Designing an antibody against nitrile hydratase subunit beta

How does an antibody grip a surface where greasy side chains lie next to charged ones? The site on nitrile hydratase subunit beta from a Betaproteobacteria bacterium is such a surface, built mostly of strands. A binder must cover its hydrophobic patches without stripping water from polar groups and leaving them unpartnered. All structures and binding effects here are computed rather than measured, and they may be mistaken.

The target sequence is: MPYNVIVSMRWQPGQILRVRPISRLGHSRTPGFIEGKIGRVVRDWGDFPDPEELARGNQSAPLVGVYLLEFDPSELWPQKGVRHEHRVLVDVFSPNLEPL

The starting antibody Fv is: VH: EVQLLESGGGLVQPGGSLRLSCAVSGIPITLHIMNWVRQAPGKGLEWIGIIFGAGFTFYATWAKGRFTISRDNSKNTVYLQMNSLRAEDTAVYYCARNNQTGRIPFALDLWGQGTLVTVSS VL: DIQMTQSPSSVSASVGDRVTITCQSSPSVDVNRISWYQQKPGKAPKLLIYEYNKLQSGVPSRFSGSGSGTDFTLTISSLQPEDFATYYCGGADTYTQELTFGGGTKVEIK

Here is the predicted structure of the unmutated complex.
């Protein structure tokens, strides 16, 4: 199999995922405030070259899923309580996501 | 009704900068992938790049470094910042939306009317 | 980078004619990455076909797409007066996801 052709798991809109607490690549495009947090899939954007691999100079970056995730503010900042009614949206790449 | 309306085109000197706007009505841009595409007079279509719902971007290799796509979700507007402009950047600039049904289809199913940028002394 | 080579560059045809436009990718692409667009003078492109053979909503059934591997075809089964336009194929690079368009085919009245 070509290295940049992978069988990716597709998450569905509405599905609840956890953002991995620590990037497996050692450097992450995942914002720190969502690491370890639980969010809901809003959109499946499809497969794109892994931006963490592109940033490392890998021109053969594998394709990874890109998802729009929605986070409840109370999940992001539980010690301060619910700050606002607005949900937080972040684009997250599939290597940084795991099922509950 | 969904509409995309580009603006901000005009005459600019070589080496100059210009920011284009794509005002979107009828849909929240946070739920769509938005593109910029250009077309030089009498020429074909050339893809510039995309911006995802929460702001992540990818660009054509030739556009990296000079062109930046951004969005303002509160204004439901996508932007194209163009720097170090050259005569070959003269074109009509379109914004467009990806067709979406499950996995991303790589088709552009809705286009704005375009805005003309002319780079000339 | 994917190259999309479109032919012919122009075709002269009459109302009622069958028109065939071809597009070759280099390298080959998954068919789901191929689309076709129509553009009239002074207007934005309009999507006709997505995923190589799927008709966009609102597009007349006289338009069809086919192909595989490197070779893709747009067919207009019976040309109508409103079909005189320029047609573009589009293909998404398998590895970079960059969208590339063919050079266009102008369909003109004979």
């Amino acid at each position: 199999m070509p290295y940049n052709v992978i069988v990716s798991m597709r998450w569905q809109p509405g599905q609840i995922l956890r953002v991995r607490p620590i990037s497996r690549l050692g450097h992450s495009r995942t914002p720190g405030f969502i690491e370890g947090k639980i969010g809901r899939v809003v959109r499946d954007w499809g497969d794109f070259p892994d931006p963490e691999e592109l940033a490392r100079g890998n021109q053969s970056a594998p394709l990874v899923g890109v998802y729009l995730l929605e986070f409840d503010p109370s999940e992001l900042w539980p010690q301060k309580g619910v700050r606002h009614e607005h949900r937080v949206l972040v684009d997250v790449f599939s290597p940084n996501l795991e099922p509950l | 009704e969904v509409q995309l309306l580009e603006s901000g085109g005009g005459l600019v000197q070589p080496g100059g900068s210009l920011r284009l706007s794509c005002a979107v009505s009828g849909i929240p841009i946070t739920l769509h992938i938005m593109n910029w595409v250009r077309q030089a007079p009498g020429k074909g279509l050339e893809w510039i790049g995309i911006i995802f719902g929460a702001g992540f971007t990818f660009y054509a290799t030739w556009a990296k470094g000079r062109f930046t796509i951004s969005r303002d979700n509160s204004k439901n507007t996508v932007y194209l910042q163009m720097n170090s402009l050259r005569a070959e950047d003269t074109a009509v600039y379109y914004c467009a939306r990806n067709n979406q049904t499950g996995r991303i289809p790589f088709a552009l199913d809705l286009w704005g009317q375009g805005t003309l940028v002319t780079v000339s002394s | 980078d994917i190259q999309m080579t479109q032919s012919p560059s122009s075709v002269s045809a009459s109302v009622g004619d069958r028109v065939t436009i071809t597009c070759q990718s280099s390298p080959s692409v998954d068919v789901n990455r191929i689309s076709w667009y129509q553009q009239k003078p002074g207007k934005a492109p309009k999507l006709l076909i997505y995923e190589y053979n799927k008709l966009q909503s609102g597009v007349p059934s006289r338009f069809s797409g086919s192909g595989s591997g490197t070779d893709f075809t747009l067919t207009i089964s019976s040309l109508q007066p409103e079909d005189f336009a320029t047609y573009y194929c589009g293909g998404a690079d398998t590895y970079t996801q960059e969208l590339t368009f063919g050079g266009g085919t102008k369909v003109e009245i004979k």

Heavy and light chain residues carry the prefixes H: and L:, and target residues carry none. Numbering runs sequentially along each chain and follows no antibody scheme. Each variant is made from the running best, initially the starting design.

H:Phe52, in CDR-H2, rests against Trp45, Phe48 and Val66. What happens when H:Phe52Met trades its ring for a flexible chain? The variant is predicted to bind more tightly and becomes the running best. Methionine meets the same residues, so the contacts alone do not explain the gain. Perhaps a pliable hydrophobic side chain fits among them more comfortably than a rigid ring.

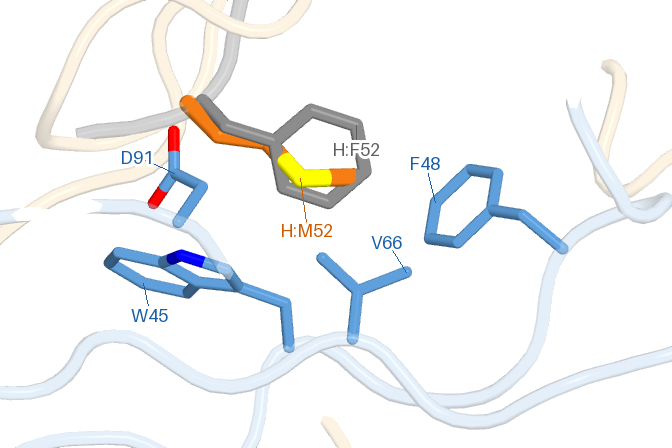
H:Phe52Met, with the old side chain in gray, the new one in orange, and target residues Trp45, Phe48, Val66 and Asp91 in blue. Here and below, any dashes link polar atoms that lie close in one sampled model; the discussion ignores those that don't recur across predictions.

What if H:Met52Phe restores the ring to that patch while L:Tyr95Ser shortens a CDR-L3 residue that touches Pro49, Ala61 and Leu63 and hydrogen-bonds to the Ala61 backbone? The pair is computed to be unfavorable and is dropped. Phenylalanine meets Trp45 and Phe48 but misses Val66, and serine only grazes Leu63. Undoing the earlier gain probably costs something, and losing the tyrosine may add to it, though its share is not isolated.

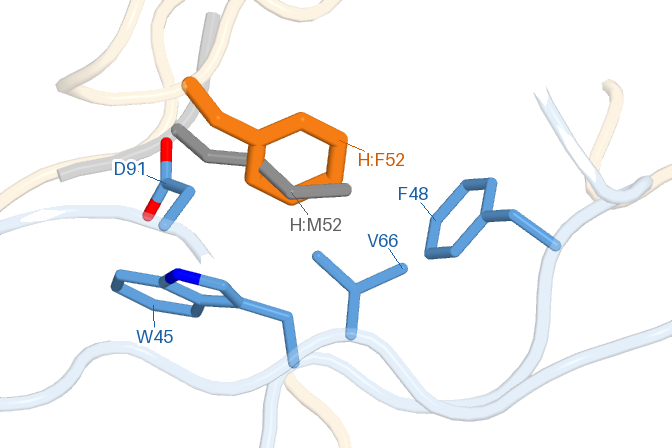
H:Met52Phe beside the target's Trp45, Phe48, Val66 and Asp91.

H:Gly53 in CDR-H2 only brushes Trp45, Leu68 and Asp91. What does H:Gly53Glu do by adding an acidic side chain? This variant is predicted to bind far more weakly and is discarded. No reliable bound arrangement emerges, so its contacts cannot be read. Crowding or loop strain is a plausible cause, possibly worsened by repulsion from Asp91.

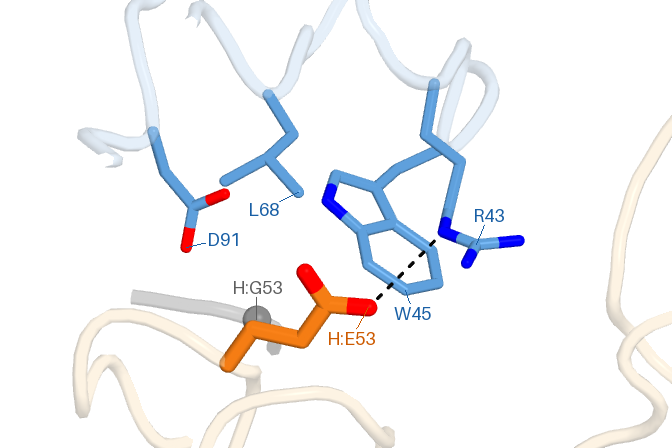
H:Gly53Glu with target residues Arg43, Trp45, Leu68 and Asp91.

In CDR-L3, L:Gln97 lies against Asp47 and Phe48 and hydrogen-bonds to the Asp47 backbone. How does L:Gln97Tyr compare? The swap is computed to be unfavorable, so glutamine stays. Tyrosine retains only the contact with Phe48. The amide apparently satisfies the strand's backbone in a way that a hydroxyl at the end of a stiff ring cannot.

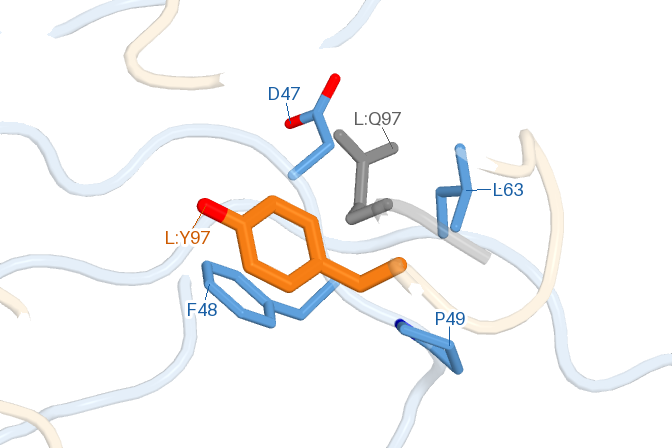
L:Gln97Tyr near Asp47, Phe48, Pro49 and Leu63 of the target.

H:Leu31 in CDR-H1 leans on Arg43 and hydrogen-bonds to it through its own backbone. What follows from the larger ring of H:Leu31Tyr? Predicted binding is essentially unchanged, and leucine is retained. Tyrosine keeps those interactions and also reaches Val42 and Leu89. The added contact brings no evident gain, perhaps because the useful part of this residue is its backbone.

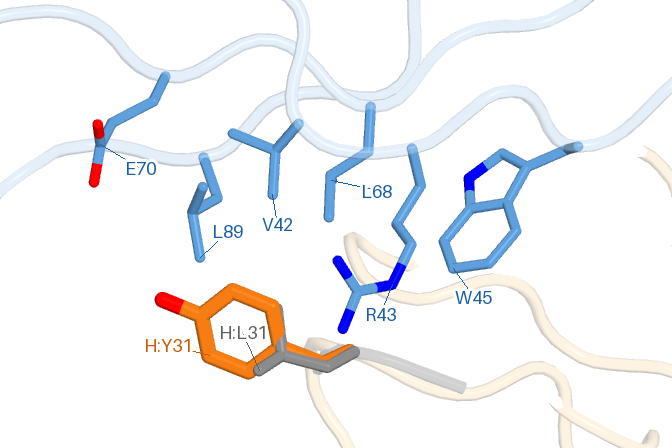
H:Leu31Tyr among target residues including Val42, Arg43, Leu68 and Leu89.

And if H:Leu31Arg puts a positive charge in place of that leucine beside Arg43? The variant is predicted to bind much more weakly and is set aside. Arginine keeps the backbone bond and touches Leu89, but H:Phe56 loses its backbone hydrogen bond to Asp91. Since bulky tyrosine is tolerated, charge is a likelier cause than size: repulsion from Arg43 may shift the antibody enough to disturb CDR-H2.

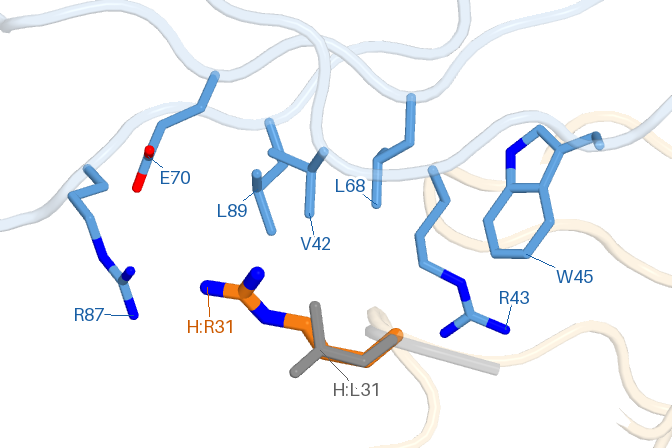
H:Leu31Arg among target residues including Arg43, Glu70, Arg87 and Leu89.

Back in CDR-H2, H:Ala54 touches Val90 and makes a backbone hydrogen bond to Asp91. What is the effect of removing its methyl group with H:Ala54Gly? The swap is computed to be favorable and joins the running best. Glycine gives up Val90 but keeps the bond, and H:Met52 now also contacts Asp91. The smaller, more flexible residue may let the loop settle closer to the strand.

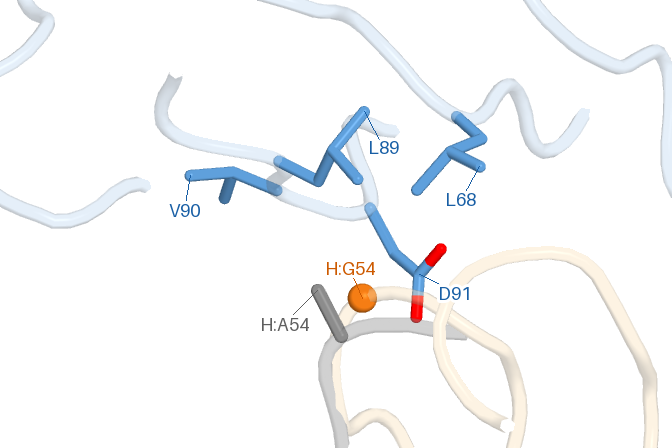
H:Ala54Gly alongside the target's Leu68, Leu89, Val90 and Asp91.

Nearby, H:Phe56 covers Pro51, Asp91 and Phe93, with its backbone bonded to Asp91. How does an aliphatic replacement, H:Phe56Leu, fare? It is predicted to bind about as tightly, and the running best stands. Leucine keeps the bond and the Asp91 and Phe93 contacts, exchanging Pro51 for Val66, while H:Met52 loses Val66. The hydrophobic contact seems to be redistributed with little net change.

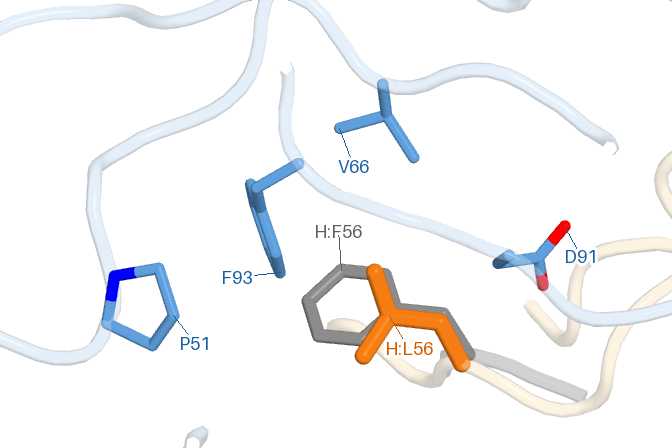
H:Phe56Leu with Pro51, Val66, Asp91 and Phe93 of the target.

In the running best, H:Leu31 makes its backbone bond to Arg43, and H:Phe58 of CDR-H2 sits against Phe48. What comes of combining H:Leu31Lys with H:Phe58Asn? The variant is predicted to bind more weakly, and neither swap is kept. Lysine preserves the bond and reaches Leu89, while asparagine still meets Phe48. Positive charge near Arg43 could be responsible, as could a small polar group covering Phe48 poorly, but the pair cannot tell us which.

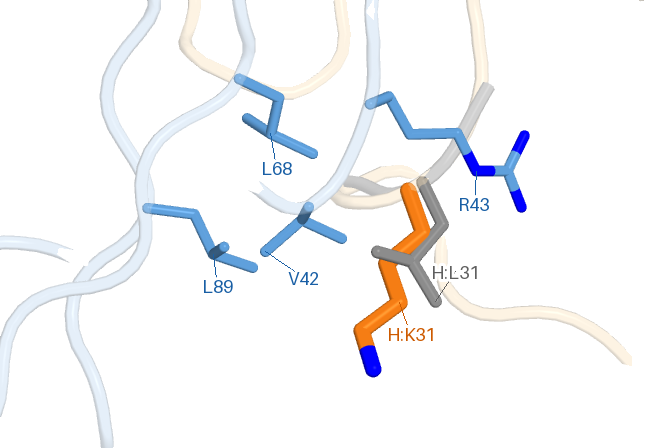
H:Leu31Lys next to target residues Val42, Arg43, Leu68 and Leu89.

H:Gly53 still lies just within reach of Trp45, Leu68 and Asp91. What would an uncharged ring do there, as in H:Gly53Phe? The swap is computed to be strongly unfavorable, and glycine remains. Again the antibody cannot be placed on the target with any certainty. Charge alone therefore cannot explain this position, and limited room or a need for glycine's backbone freedom fits better.

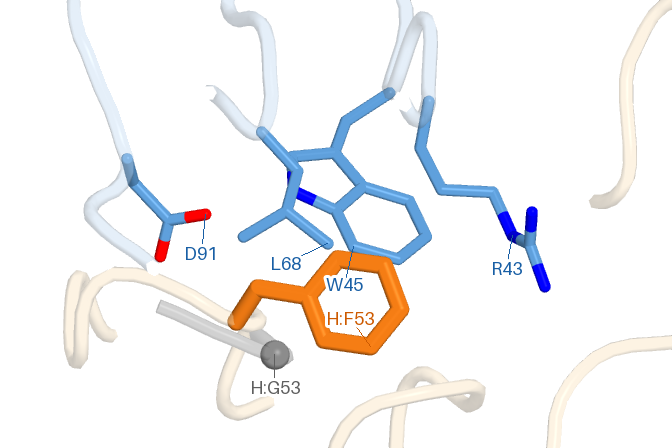
H:Gly53Phe laid onto the earlier design's pose, with the target's Arg43, Trp45, Leu68 and Asp91.

H:Phe56Tyr adds a hydroxyl to the ring lying on Pro51, Asp91 and Phe93, and L:Arg33Tyr replaces a CDR-L1 residue with no lasting target contact. What do they do together? The variant is predicted to bind more tightly, and both swaps enter the running best. H:Tyr56 keeps the old contacts and backbone bond, L:Tyr33 skims Asp47, and H:Pro105 gains contact with Trp45. The light chain change may help position CDR-H3, but neither swap can be credited alone.

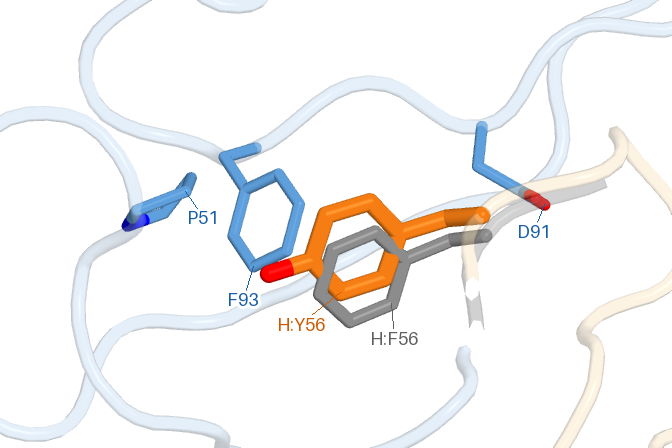
H:Phe56Tyr beside target residues Pro51, Asp91 and Phe93.

H:Gly54 engages the target through its backbone bond to Asp91. With the new tyrosines in place, what does H:Gly54Ala do? Restoring the methyl is computed to be unfavorable, so glycine is kept. Alanine holds the bond and even adds contact with Val90 and Asp91. The comparison now agrees in both directions, suggesting that the methyl touches the target at the expense of the loop's fit.

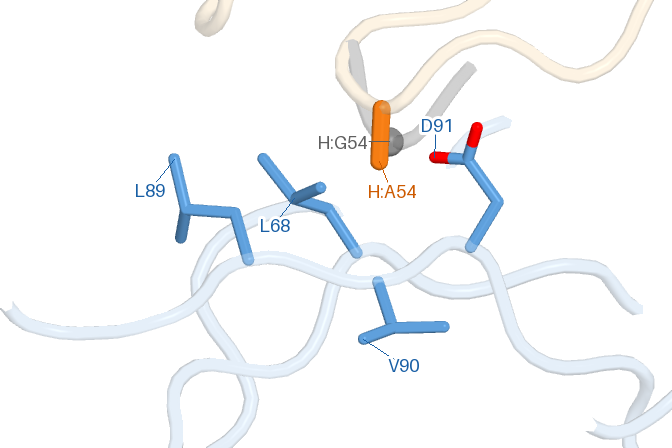
H:Gly54Ala near the target's Leu68, Leu89, Val90 and Asp91.

H:Pro105 in CDR-H3 rests on Trp45. How does the aromatic swap H:Pro105Phe play out? Its computed effect is roughly neutral, and proline stays. Phenylalanine leaves Trp45 and only brushes Asp44. Elsewhere in the loop, H:Phe106 gains contact with Phe48 while H:Gln100 loses a hydrogen bond to Arg43, so gains and losses may cancel.

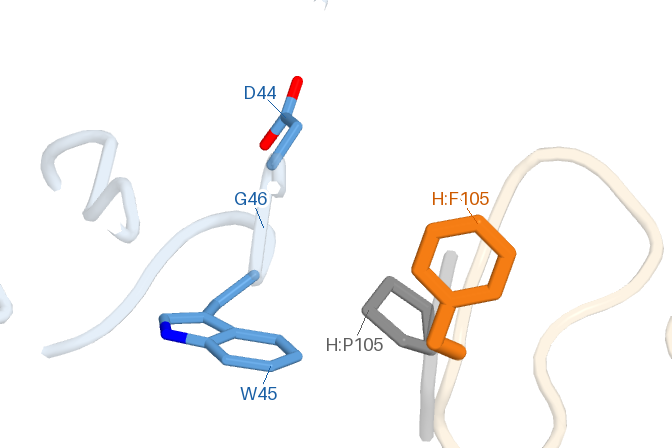
H:Pro105Phe with target residues Asp44, Trp45 and Gly46.

What about H:Gly53Tyr, which brings a ring able to hydrogen-bond to the glycine's place at the edge of Trp45, Leu68 and Asp91? The variant is predicted to bind far more weakly and is not carried forward. It yields no trustworthy model of the complex. A hydroxyl presumably does nothing to relieve the crowding or strain that a side chain introduces here.

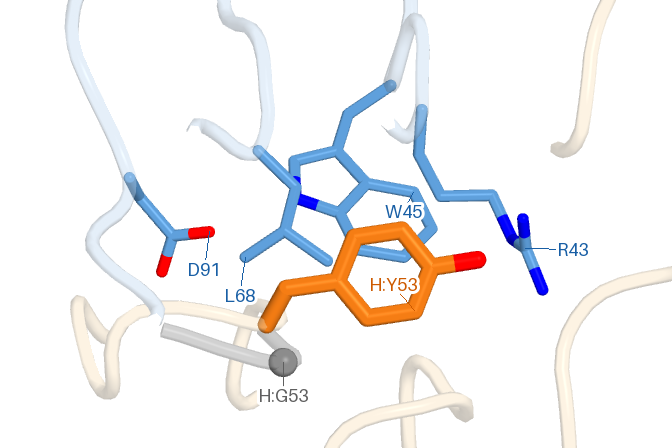
H:Gly53Tyr superposed on the earlier design's pose, beside Arg43, Trp45, Leu68 and Asp91 of the target.

H:Phe58 now lies across Phe48 and Pro49. What changes when H:Phe58Trp widens its ring? Predicted binding hardly moves, leaving the running best as it is. Tryptophan keeps both neighbors and extends to the target's Leu54. There seems to be room for a larger aromatic group, but phenylalanine may already cover the surface that matters.

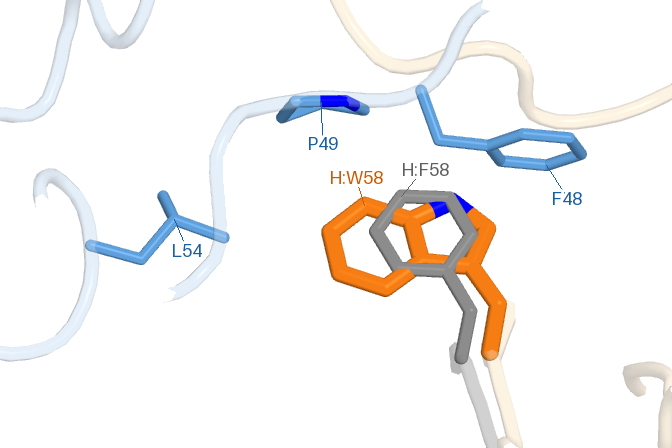
H:Phe58Trp alongside target residues Phe48, Pro49 and Leu54.

H:Thr30 in CDR-H1 makes glancing contact with Leu68 and Leu89, as H:Gly53 does with Trp45, Leu68 and Asp91. How do H:Thr30Asn and H:Gly53Leu fare together? The combination is computed to be highly unfavorable and is rejected. Its placement is too uncertain to assign contacts. The other swaps of H:Gly53 make leucine the likelier cause, though the asparagine's own effect is unknown.

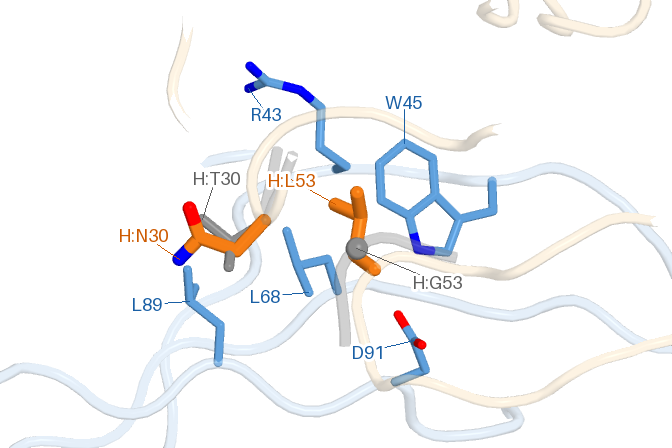
H:Gly53Leu and H:Thr30Asn laid onto the earlier design's pose, with the target's Arg43, Trp45, Leu68, Leu89 and Asp91.

H:Gln100 in CDR-H3 hydrogen-bonds to Arg43. What happens when H:Gln100Glu turns its amide into a negative charge? The variant is predicted to bind about as well as before, and glutamine is retained. Although a salt bridge might seem likely, glutamate makes no persistent contact with the target. It may prefer water, and the original bond apparently contributes little.

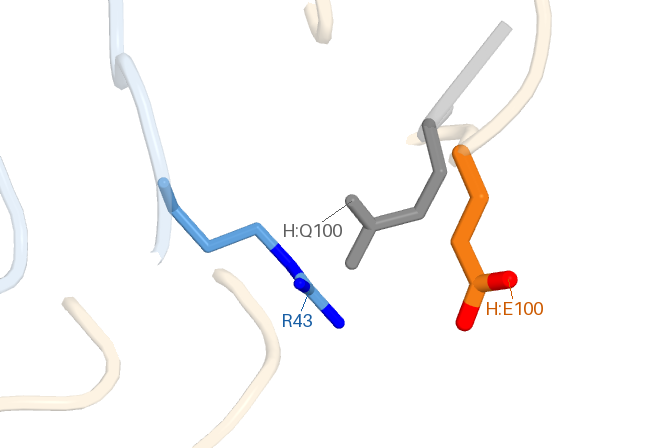
H:Gln100Glu and the target's Arg43.

The best design overall carries H:Phe52Met, H:Ala54Gly, H:Phe56Tyr and L:Arg33Tyr. It is predicted to bind far more tightly than the starting antibody, and its interface is modelled with confidence.

Its sequence is: VH: EVQLLESGGGLVQPGGSLRLSCAVSGIPITLHIMNWVRQAPGKGLEWIGIIMGGGYTFYATWAKGRFTISRDNSKNTVYLQMNSLRAEDTAVYYCARNNQTGRIPFALDLWGQGTLVTVSS VL: DIQMTQSPSSVSASVGDRVTITCQSSPSVDVNYISWYQQKPGKAPKLLIYEYNKLQSGVPSRFSGSGSGTDFTLTISSLQPEDFATYYCGGADTYTQELTFGGGTKVEIK

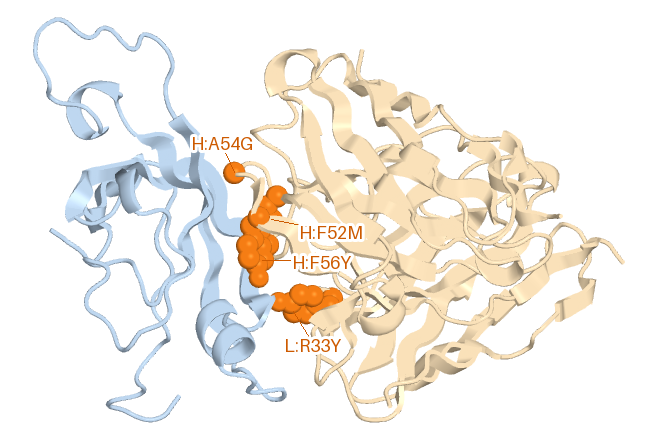
The whole final complex, with the target in pale blue, the binder in pale orange, and side chains that differ from the start as orange spheres.

So what does this target want from a binder? The predictions favor an interface centered on CDR-H2, where the backbone of H:Gly54, H:Gly55 and H:Tyr56 hydrogen-bonds to Asp91. They prefer methionine to phenylalanine at H:52, against Trp45, Phe48 and Val66, and glycine at both H:53 and H:54. A sizable, largely hydrophobic side chain suits H:56, where leucine matches phenylalanine and tyrosine is favored together with L:Tyr33. At H:58, either phenylalanine or tryptophan covers Phe48 and Pro49.

Around that center, H:Ile33 and H:Pro105 cover Trp45, and H:Ile50 meets Phe48. The predictions favor glutamine at L:97, bonded to the Asp47 backbone, and an uncharged residue at H:31, whose backbone holds Arg43. They argue most strongly against large side chains at H:53 and positive charge at H:31. Extra contact is a poor guide by itself: larger rings at H:31 and H:58 touch more of the target with no computed benefit, while removing a methyl group at H:54 improves predicted binding.